Target, the bifunctional protein PyrR from Phycisphaerae (possibly a single domain of it): MQKVLAADDITQLIDGLARQMLAAGEVVGADPGRVVLVGIRRRGEIIAQRLAGILQQSLGFAVPVGALDITMYRDDIMGQRNIIIPIGTEMSFRIDDRIVLLVDDVLHTGRSVRAALDALVDFGRPKRIYLAVLVDRRGREYPISADFVGRAMAVGDDSRVRILLAPTDREDAAYVEEPIKGGSA

Starting design, a 94-residue minibinder: SEEEEEEAEEEEFAWLEQLIRILLKKPEKIKKVFKEMGEGEEELDELFKLIKKYMKGGKEPTKEQLKEIKKQYKKVQKKYFQFYERREKEEEEQ

Modelled complex:
Amino acid sequence: MQKVLAADDITQLIDGLARQMLAAGEVVGADPGRVVLVGIRRRGEIIAQRLAGILQQSLGFAVPVGALDITMYRDDIMGQRNIIIPIGTEMSFRIDDRIVLLVDDVLHTGRSVRAALDALVDFGRPKRIYLAVLVDRRGREYPISADFVGRAMAVGDDSRVRILLAPTDREDAAYVEEPIKGGSA
Amino acid sequence: SEEEEEEAEEEEFAWLEQLIRILLKKPEKIKKVFKEMGEGEEELDELFKLIKKYMKGGKEPTKEQLKEIKKQYKKVQKKYFQFYERREKEEEEQ
């Protein structure tokens, strides 16, 4: 297990995501309440909350934050993705006609983002969804790209990128974890 | 201000009504999840009882009824999050 991002790196990358968002015309020119953040739980929610604080300083108004829990599809058997269990979702605002900044920690295959997009359609029809990720590790299985990226990195197909974020975790960090080797060799 | 608080409350009630409709689309799948969790079934049953009671005959819930449904929904959410938080911790420690 190798640390590839320290706490200061995480802070800088989140600051960078906020700058990219503020460079988007629909975000920087928005009226209060027009832009909302929606984090994919758990760590995407933490990133979204931190982004909201940064964006508020630049925009002069609060940006609402919601959360999606795509793990509520616990036993996703073929064909079951179209039923979203809303119990894990925390949103107290409508997304209709709003700019949604969807936030996740790692973009890999795109499967998590696909599930999050499916969940959002049950809650309304946003004007636009932008995707922001802290780490793009490549390895897409879906034609999904992020609009805002903290750090792009290539890691081995069998390796795992793990993001740690306080307070859920005991530290802010990113690690690359190699798979446990089989015993046969 | 008071006007901003009233607008936020109305938006939350509209969202809560949408949430109730999503829950009622296929309640058996939600019940299956809680059965597999092994906890939270009583809280979920109470939530569905409140929804059924207050929407009997196709009626829309009043604001006070929505507040009661919201309270029970939060109890169900708490069970759901506590279960997955414990499970995630156990998997990390193994």

The site consisted mostly of target loops, notably the stretch from Ile83 to Arg94, along with helical residues such as Arg42, Arg43 and Phe123. The binder's first helix set Trp15 against target Met91, Ser92 and Phe123. Its second helix reached target Ile83, Ile85 and Ile87, while its fourth ran from Ile87 and Thr89 toward the arginines. No design was made or tested in a laboratory, so all structures and outcomes here are computed.

## Step 1: Y80Q+F81E

Y80Q+F81E was predicted to weaken binding relative to the starting design. Both sites lay on the binder's fourth helix, where Tyr80 had rested on target Met72, Ile87 and Gly88, and Phe81 on Arg41 and Gly88. The variant could not be placed reliably, but trading both rings for polar side chains may have cost nonpolar contact.

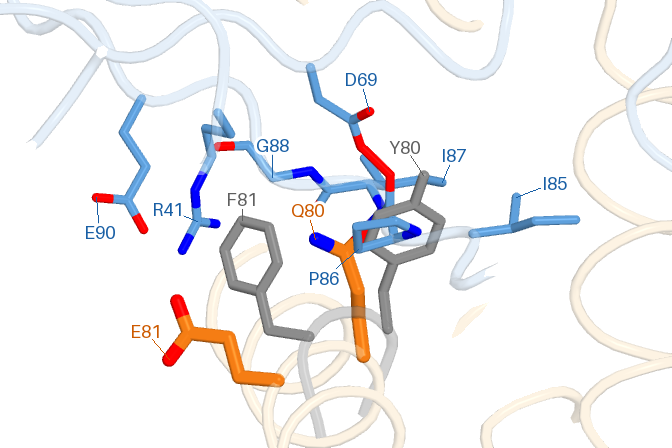
Y80Q+F81E near target Arg41, Ile87 and Gly88, with old side chains gray, new ones orange and target residues blue. The close-ups each come from a single predicted structure, whose polar contacts are dashed; the text counts only contacts that most of the models share.

## Step 2: Q18N+Q77I

With Q18N+Q77I, the modelled complex seemed more loosely bound. Binder Gln18 had hydrogen-bonded to the backbone of target Phe123, and Gln77 to that of Ile87 and Thr89. Asparagine has a shorter reach and isoleucine's side chain cannot hydrogen-bond, so either could have been responsible, though the new pose was uncertain.

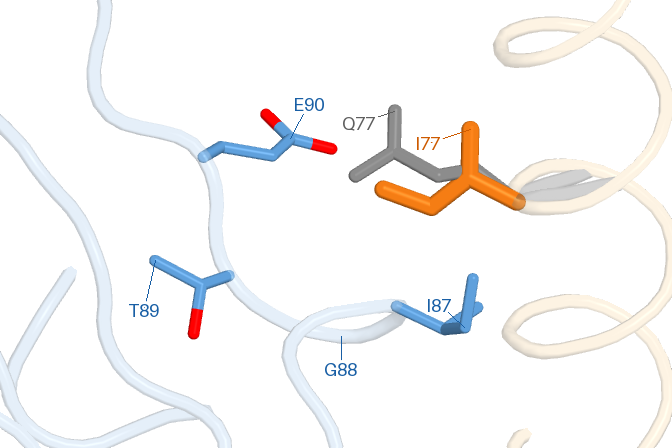
Q77I beside target Ile87 and Thr89, with the variant laid onto the earlier design's pose.

## Step 3: Q77W+E85W

The predicted outcome for Q77W+E85W, against the best design so far, was a loss. Binder Glu85 had only grazed target Arg42, whereas Gln77 had held the loop backbone. No dependable pose emerged, but this second loss involving Gln77 suggested that a bulky hydrophobic group was a poor replacement for its amide.

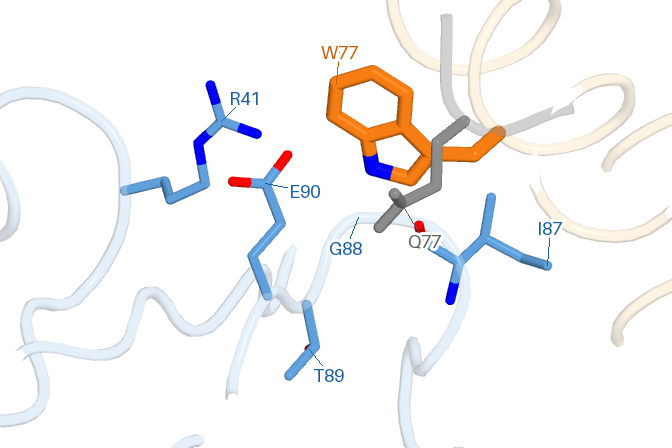
Q77W beside target Ile87, Thr89 and Glu90.

## Step 4: Y73D+E85H

Y73D+E85H came out weaker in predicted binding than the best design so far. Binder Tyr73 had leaned on target Ile87 and hydrogen-bonded to the Thr89 backbone. Aspartate is probably too short to do both, although the unresolved pose and the accompanying substitution left the cause open.

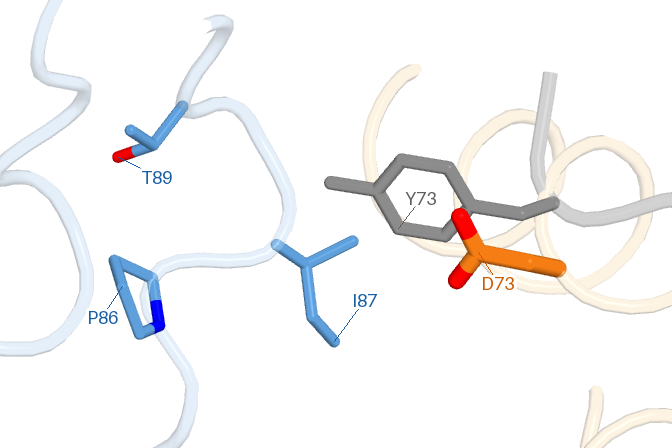
Y73D near target Pro86, Ile87 and Thr89.

## Step 5: E17N+F81K

The computed effect of E17N+F81K was inconsequential. Binder Glu17, on the first helix, had no lasting target contact, but Phe81 had lain against target Arg41 and Gly88. That ring therefore looked replaceable, though the model could not establish where the lysine went.

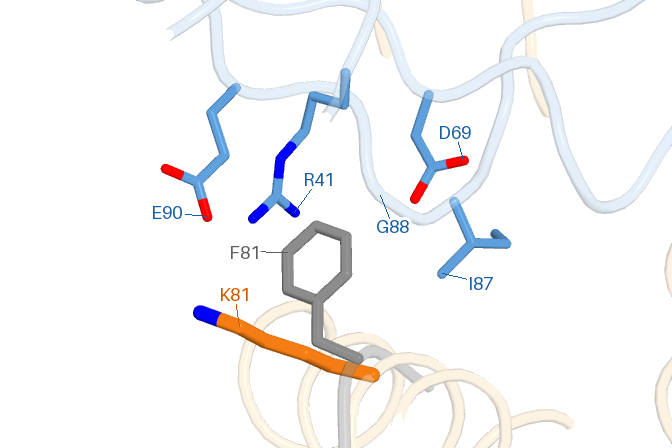
F81K near target Arg41 and Gly88.

## Step 6: L23A+E88M

L23A+E88M was expected to weaken binding. Binder Leu23 had only brushed target Ile87, while Glu88 had formed salt bridges with Arg42 and Arg43. Neutral methionine cannot pair with those charges, and alanine may have loosened the binder's own packing; without a trustworthy pose, both remained possible.

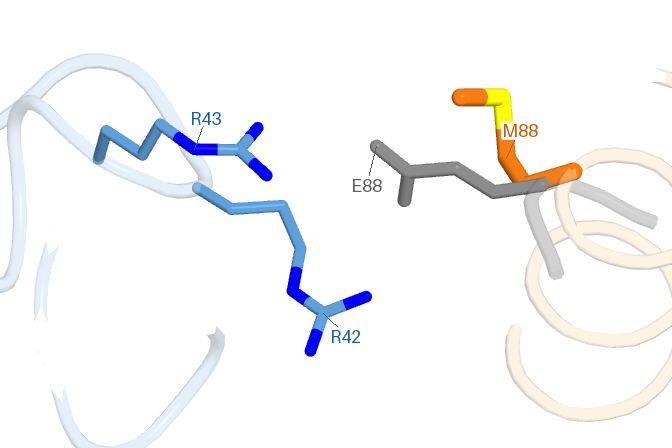
E88M beside target Arg42 and Arg43.

## Step 7: F81E+Y84R

With F81E+Y84R, the modelled complex seemed about as tightly bound as before. Binder Glu81 replaced the ring's contacts with salt bridges to target Arg41 and Arg42. Arg84 paired with target Asp69, where the tyrosine had only skimmed Thr71. Binder Tyr80 also gained a hydrogen bond to Asp69, while Glu12 left target Ser92. The new charge pairs may merely have offset the lost packing and the cost of shedding water.

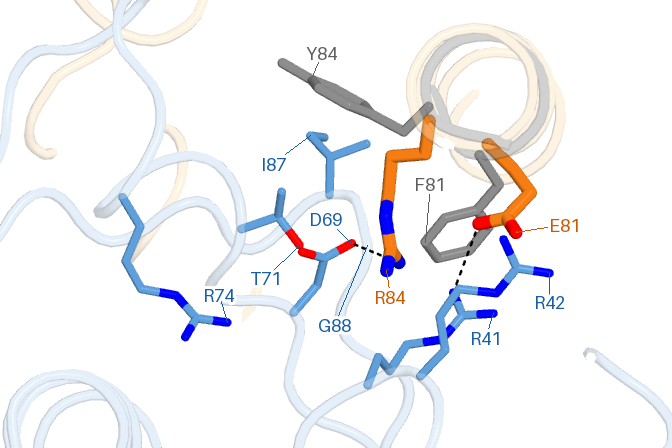
F81E+Y84R among target Arg41, Arg42, Asp69 and Thr71.

## Step 8: A14G+E92R

For A14G+E92R, the predicted result was a wash. Binder Ala14 had touched target Arg94, and Glu92 had sat between an attractive Arg162 and a repulsive Asp169. Reversing that charge might simply have swapped attraction and repulsion, but the pose was too uncertain to tell.

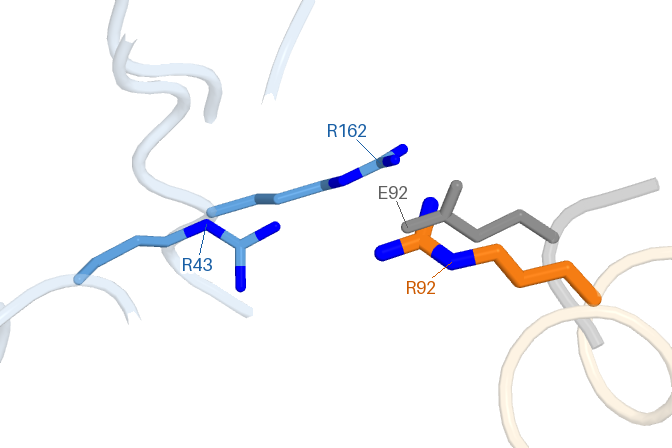
E92R near target Arg43 and Arg162.

## Step 9: Y80H+F81W

Compared with the best design so far, Y80H+F81W was computed to bind more weakly. Both substitutions kept rings where the binder had met target Ile87 and Gly88, so aromatic character alone was evidently insufficient. Histidine's shorter reach or tryptophan's bulk may have mattered, but no reliable pose showed which.

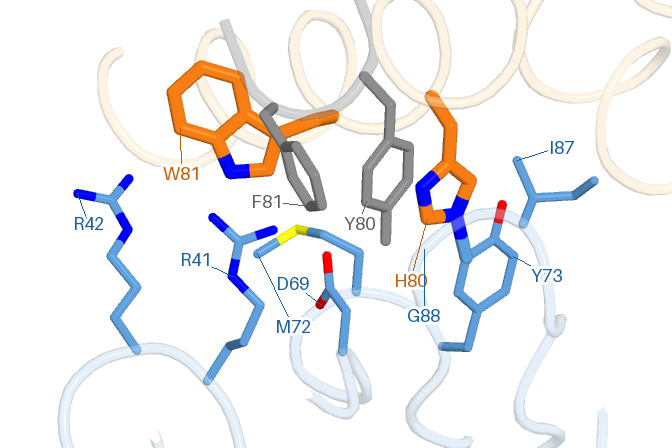
Y80H+F81W near target Arg41, Met72, Ile87 and Gly88.

## Step 10: E36G+E85Y

E36G+E85Y proved inconsequential for predicted binding. Binder Glu36, on the second helix, had no persistent target partner, and Glu85 had been marginal. Although its placement was unclear, the variant's tolerance of tyrosine at position 85 pointed toward Gln77 and Tyr73 as the likelier sources of the losses in steps 3 and 4.

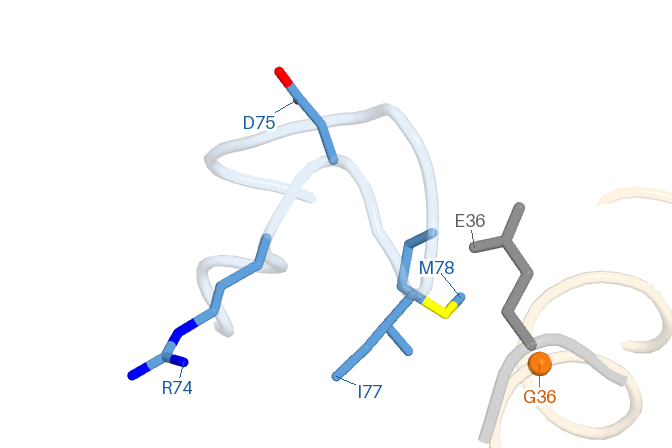
E36G near target Arg74, Asp75, Ile77 and Met78.

## Step 11: Y73D+E85P

Y73D+E85P was predicted to weaken binding. It again removed the binder tyrosine that had engaged target Ile87 and Thr89, consistent with step 4. However, proline could also have distorted the fourth helix, and the model settled on no firm pose.

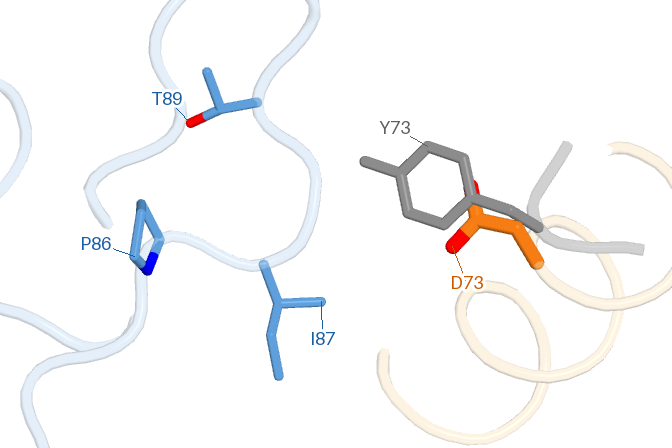
Y73D beside target Pro86, Ile87 and Thr89.

## Step 12: E12Y+E36K

With E12Y+E36K, the modelled complex seemed far more tightly bound, and this became the best design so far. Binder Glu12 had touched only target Ser92; tyrosine kept that contact, lay against Glu90 and hydrogen-bonded to it. Lys36 reached target Ile77 and Met78, where glutamate had found no steady partner.

Binder Trp15 and Gln77 also engaged Glu90, giving up backbone hydrogen bonds to target Met91 and Thr89 respectively, and Lys32 met Met78. Each substitution removed a negative charge near acidic target residues, which plausibly helped, but their contributions were not separated.

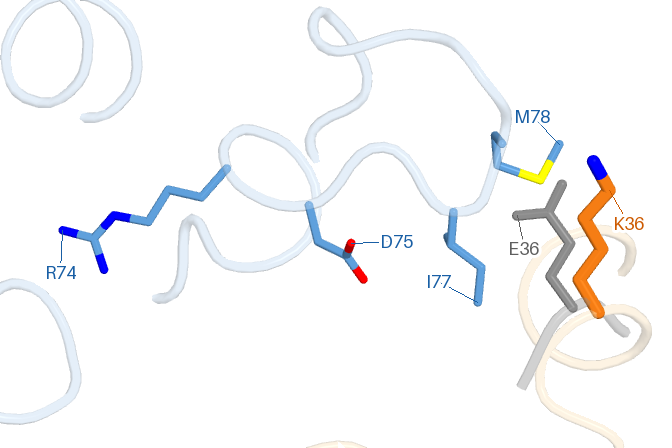
E36K beside target Asp75, Ile77 and Met78.

## Step 13: A14G+Y84E

Against that new best design, the predicted outcome for A14G+Y84E was a gain, and both substitutions were carried forward. Glycine at binder position 14 kept only faint contact with target Arg94. Binder Tyr84, which by then lay against target Thr71, Met72 and Asp75, gave way to a glutamate that hydrogen-bonded to target Tyr73.

Elsewhere, binder Gln18 bonded to target Asp96, Ile30 met Pro86 and Lys32 paired with Asp75, while contacts with Met72 and Met78 were lost. The benefit may have come from this wider rearrangement. A14G had also appeared in a neutral pair, which hinted at Y84E without isolating it.

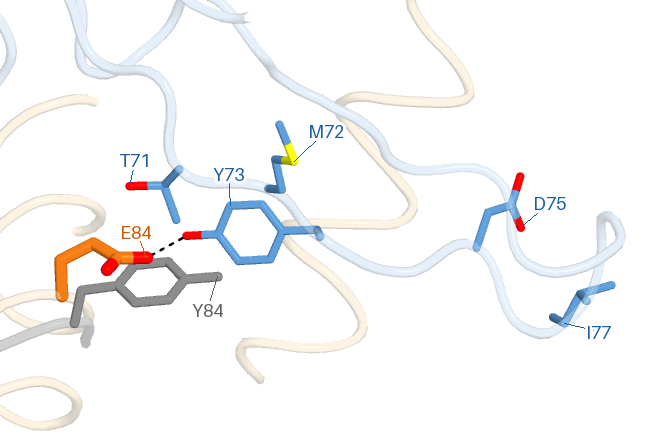
Y84E among target Thr71, Met72, Tyr73 and Asp75.

## Step 14: W15Y+Y80F

W15Y+Y80F was far weaker in predicted binding than the best design so far. At binder position 15, tyrosine kept most of tryptophan's contacts and bonded to the target Thr89 backbone, but no longer reached Glu90. Phe80 stayed on target Ile87 and Gly88 but, lacking a hydroxyl, lost the hydrogen bonds that Tyr80 by then made to target Asp69 and Tyr73. Binder Tyr12's bond to Glu90 and Lys36's salt bridge to Asp76 also disappeared. Conservative substitutions thus seemed to unsettle both sides of the interface.

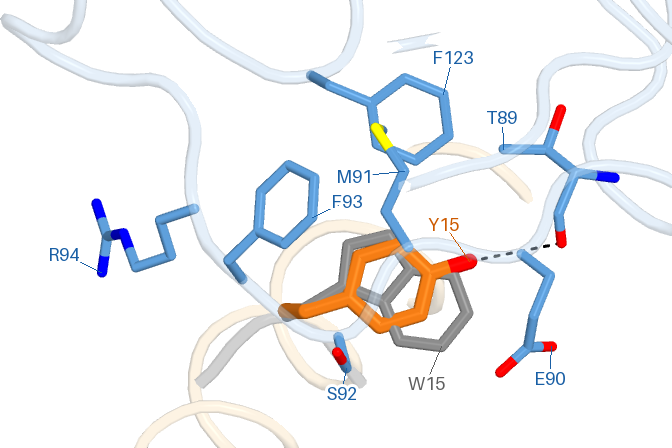
W15Y beside target Thr89 through Arg94 and Phe123.

## Step 15: E11P+V33A

The computed effect of E11P+V33A was strongly detrimental. Binder Glu11 had touched target Phe93 and formed a salt bridge with Arg98; proline did neither and could have strained the first helix. On the second helix, alanine kept Val33's contact with target Tyr73 but lost Ile85. The pose shifted, and binder Tyr12 lost its hydrogen bond to Glu90 while picking up Phe93 and Arg94. Either substitution could have started that movement.

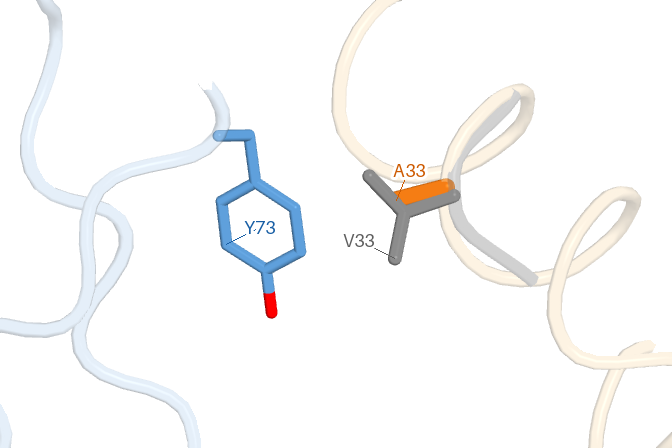
V33A beside target Tyr73, with the old binder laid onto the new pose.

## Step 16: I22V+Y80K

I22V+Y80K was predicted to improve binding and became the best design so far. Binder Val22 preserved isoleucine's contacts with target Pro86, Asp122 and Phe123. Lys80 replaced tyrosine's hydrogen bond to target Asp69 with a salt bridge, while staying against target Tyr73, Ile85 and Ile87. Binder Trp15, Val33 and Phe34 gained packing, and Leu19 and Glu88 lost some.

Lysine offers a long nonpolar stem with a charged tip, which the glutamine, histidine and phenylalanine tried here could not match. That fitted the results, although every substitution at position 80 had come with another.

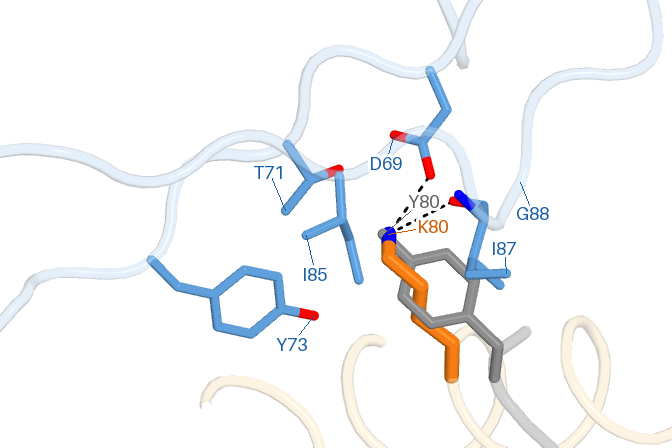
Y80K among target Asp69, Tyr73, Ile85 and Ile87.

## Step 17: W15L+F81E

With W15L+F81E, the modelled complex seemed far more loosely bound. Leucine at binder position 15 touched target Ser92, Phe93 and Arg94 but abandoned Thr89, Glu90, Met91 and Phe123. Glu81 exchanged ring packing for a salt bridge to target Arg41. Binder Tyr12 lost Glu90, and Gln18 lost its bond to the Phe123 backbone. Since F81E had been tolerated in step 7, albeit in another background, losing the broad tryptophan ring was the likelier cause.

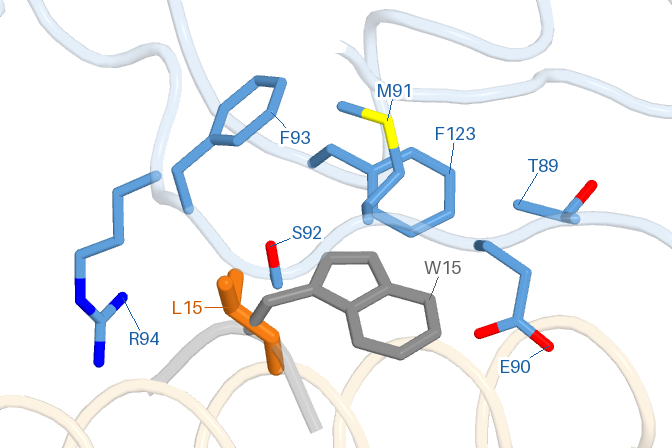
W15L beside target Thr89 through Arg94 and Phe123.

## The final design

The best design overall came from step 16 and carried E12Y+A14G+I22V+E36K+Y80K+Y84E. It had a confidently modelled interface and was predicted to bind far better than the start.

Final sequence: SEEEEEEAEEEYFGWLEQLIRVLLKKPEKIKKVFKKMGEGEEELDELFKLIKKYMKGGKEPTKEQLKEIKKQYKKVQKKKFQFEERREKEEEEQ

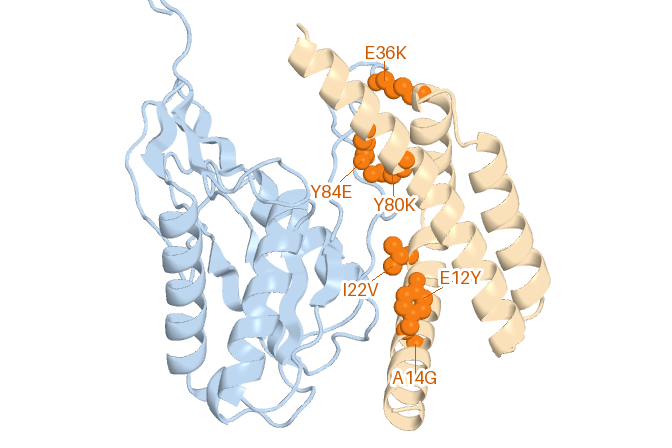
The whole final complex, with the target pale blue, the binder pale orange and side chains that differ from the start as orange spheres.

The predictions favored a broad aromatic at binder position 15, spanning target Thr89 to Phe93 and Phe123, with Tyr12 bonding to target Glu90. They favored hydrogen-bonding side chains at binder Gln18, Tyr73 and Gln77 to hold exposed target backbone, and nonpolar ones at positions 22, 30, 33 and 34 to cover the target's Ile83 to Ile87 stretch.

Around that center, the preferred charges complemented the target: binder Lys80 at Asp69, Lys32 and Lys36 at Asp75 and Asp76, Glu11 at Arg98 and Glu88 at Arg42. Binder Glu84 suited a hydrogen bond to target Tyr73 despite nearby Asp69, while positions 81 and 85 looked more forgiving.

As far as paired substitutions could show, the predictions argued against shrinking binder Trp15 or Tyr73, making Gln77 hydrophobic, leaving position 80 without a long reach and a polar tip, or putting proline into the contacting helices. Extra salt bridges alone did not guarantee a predicted gain.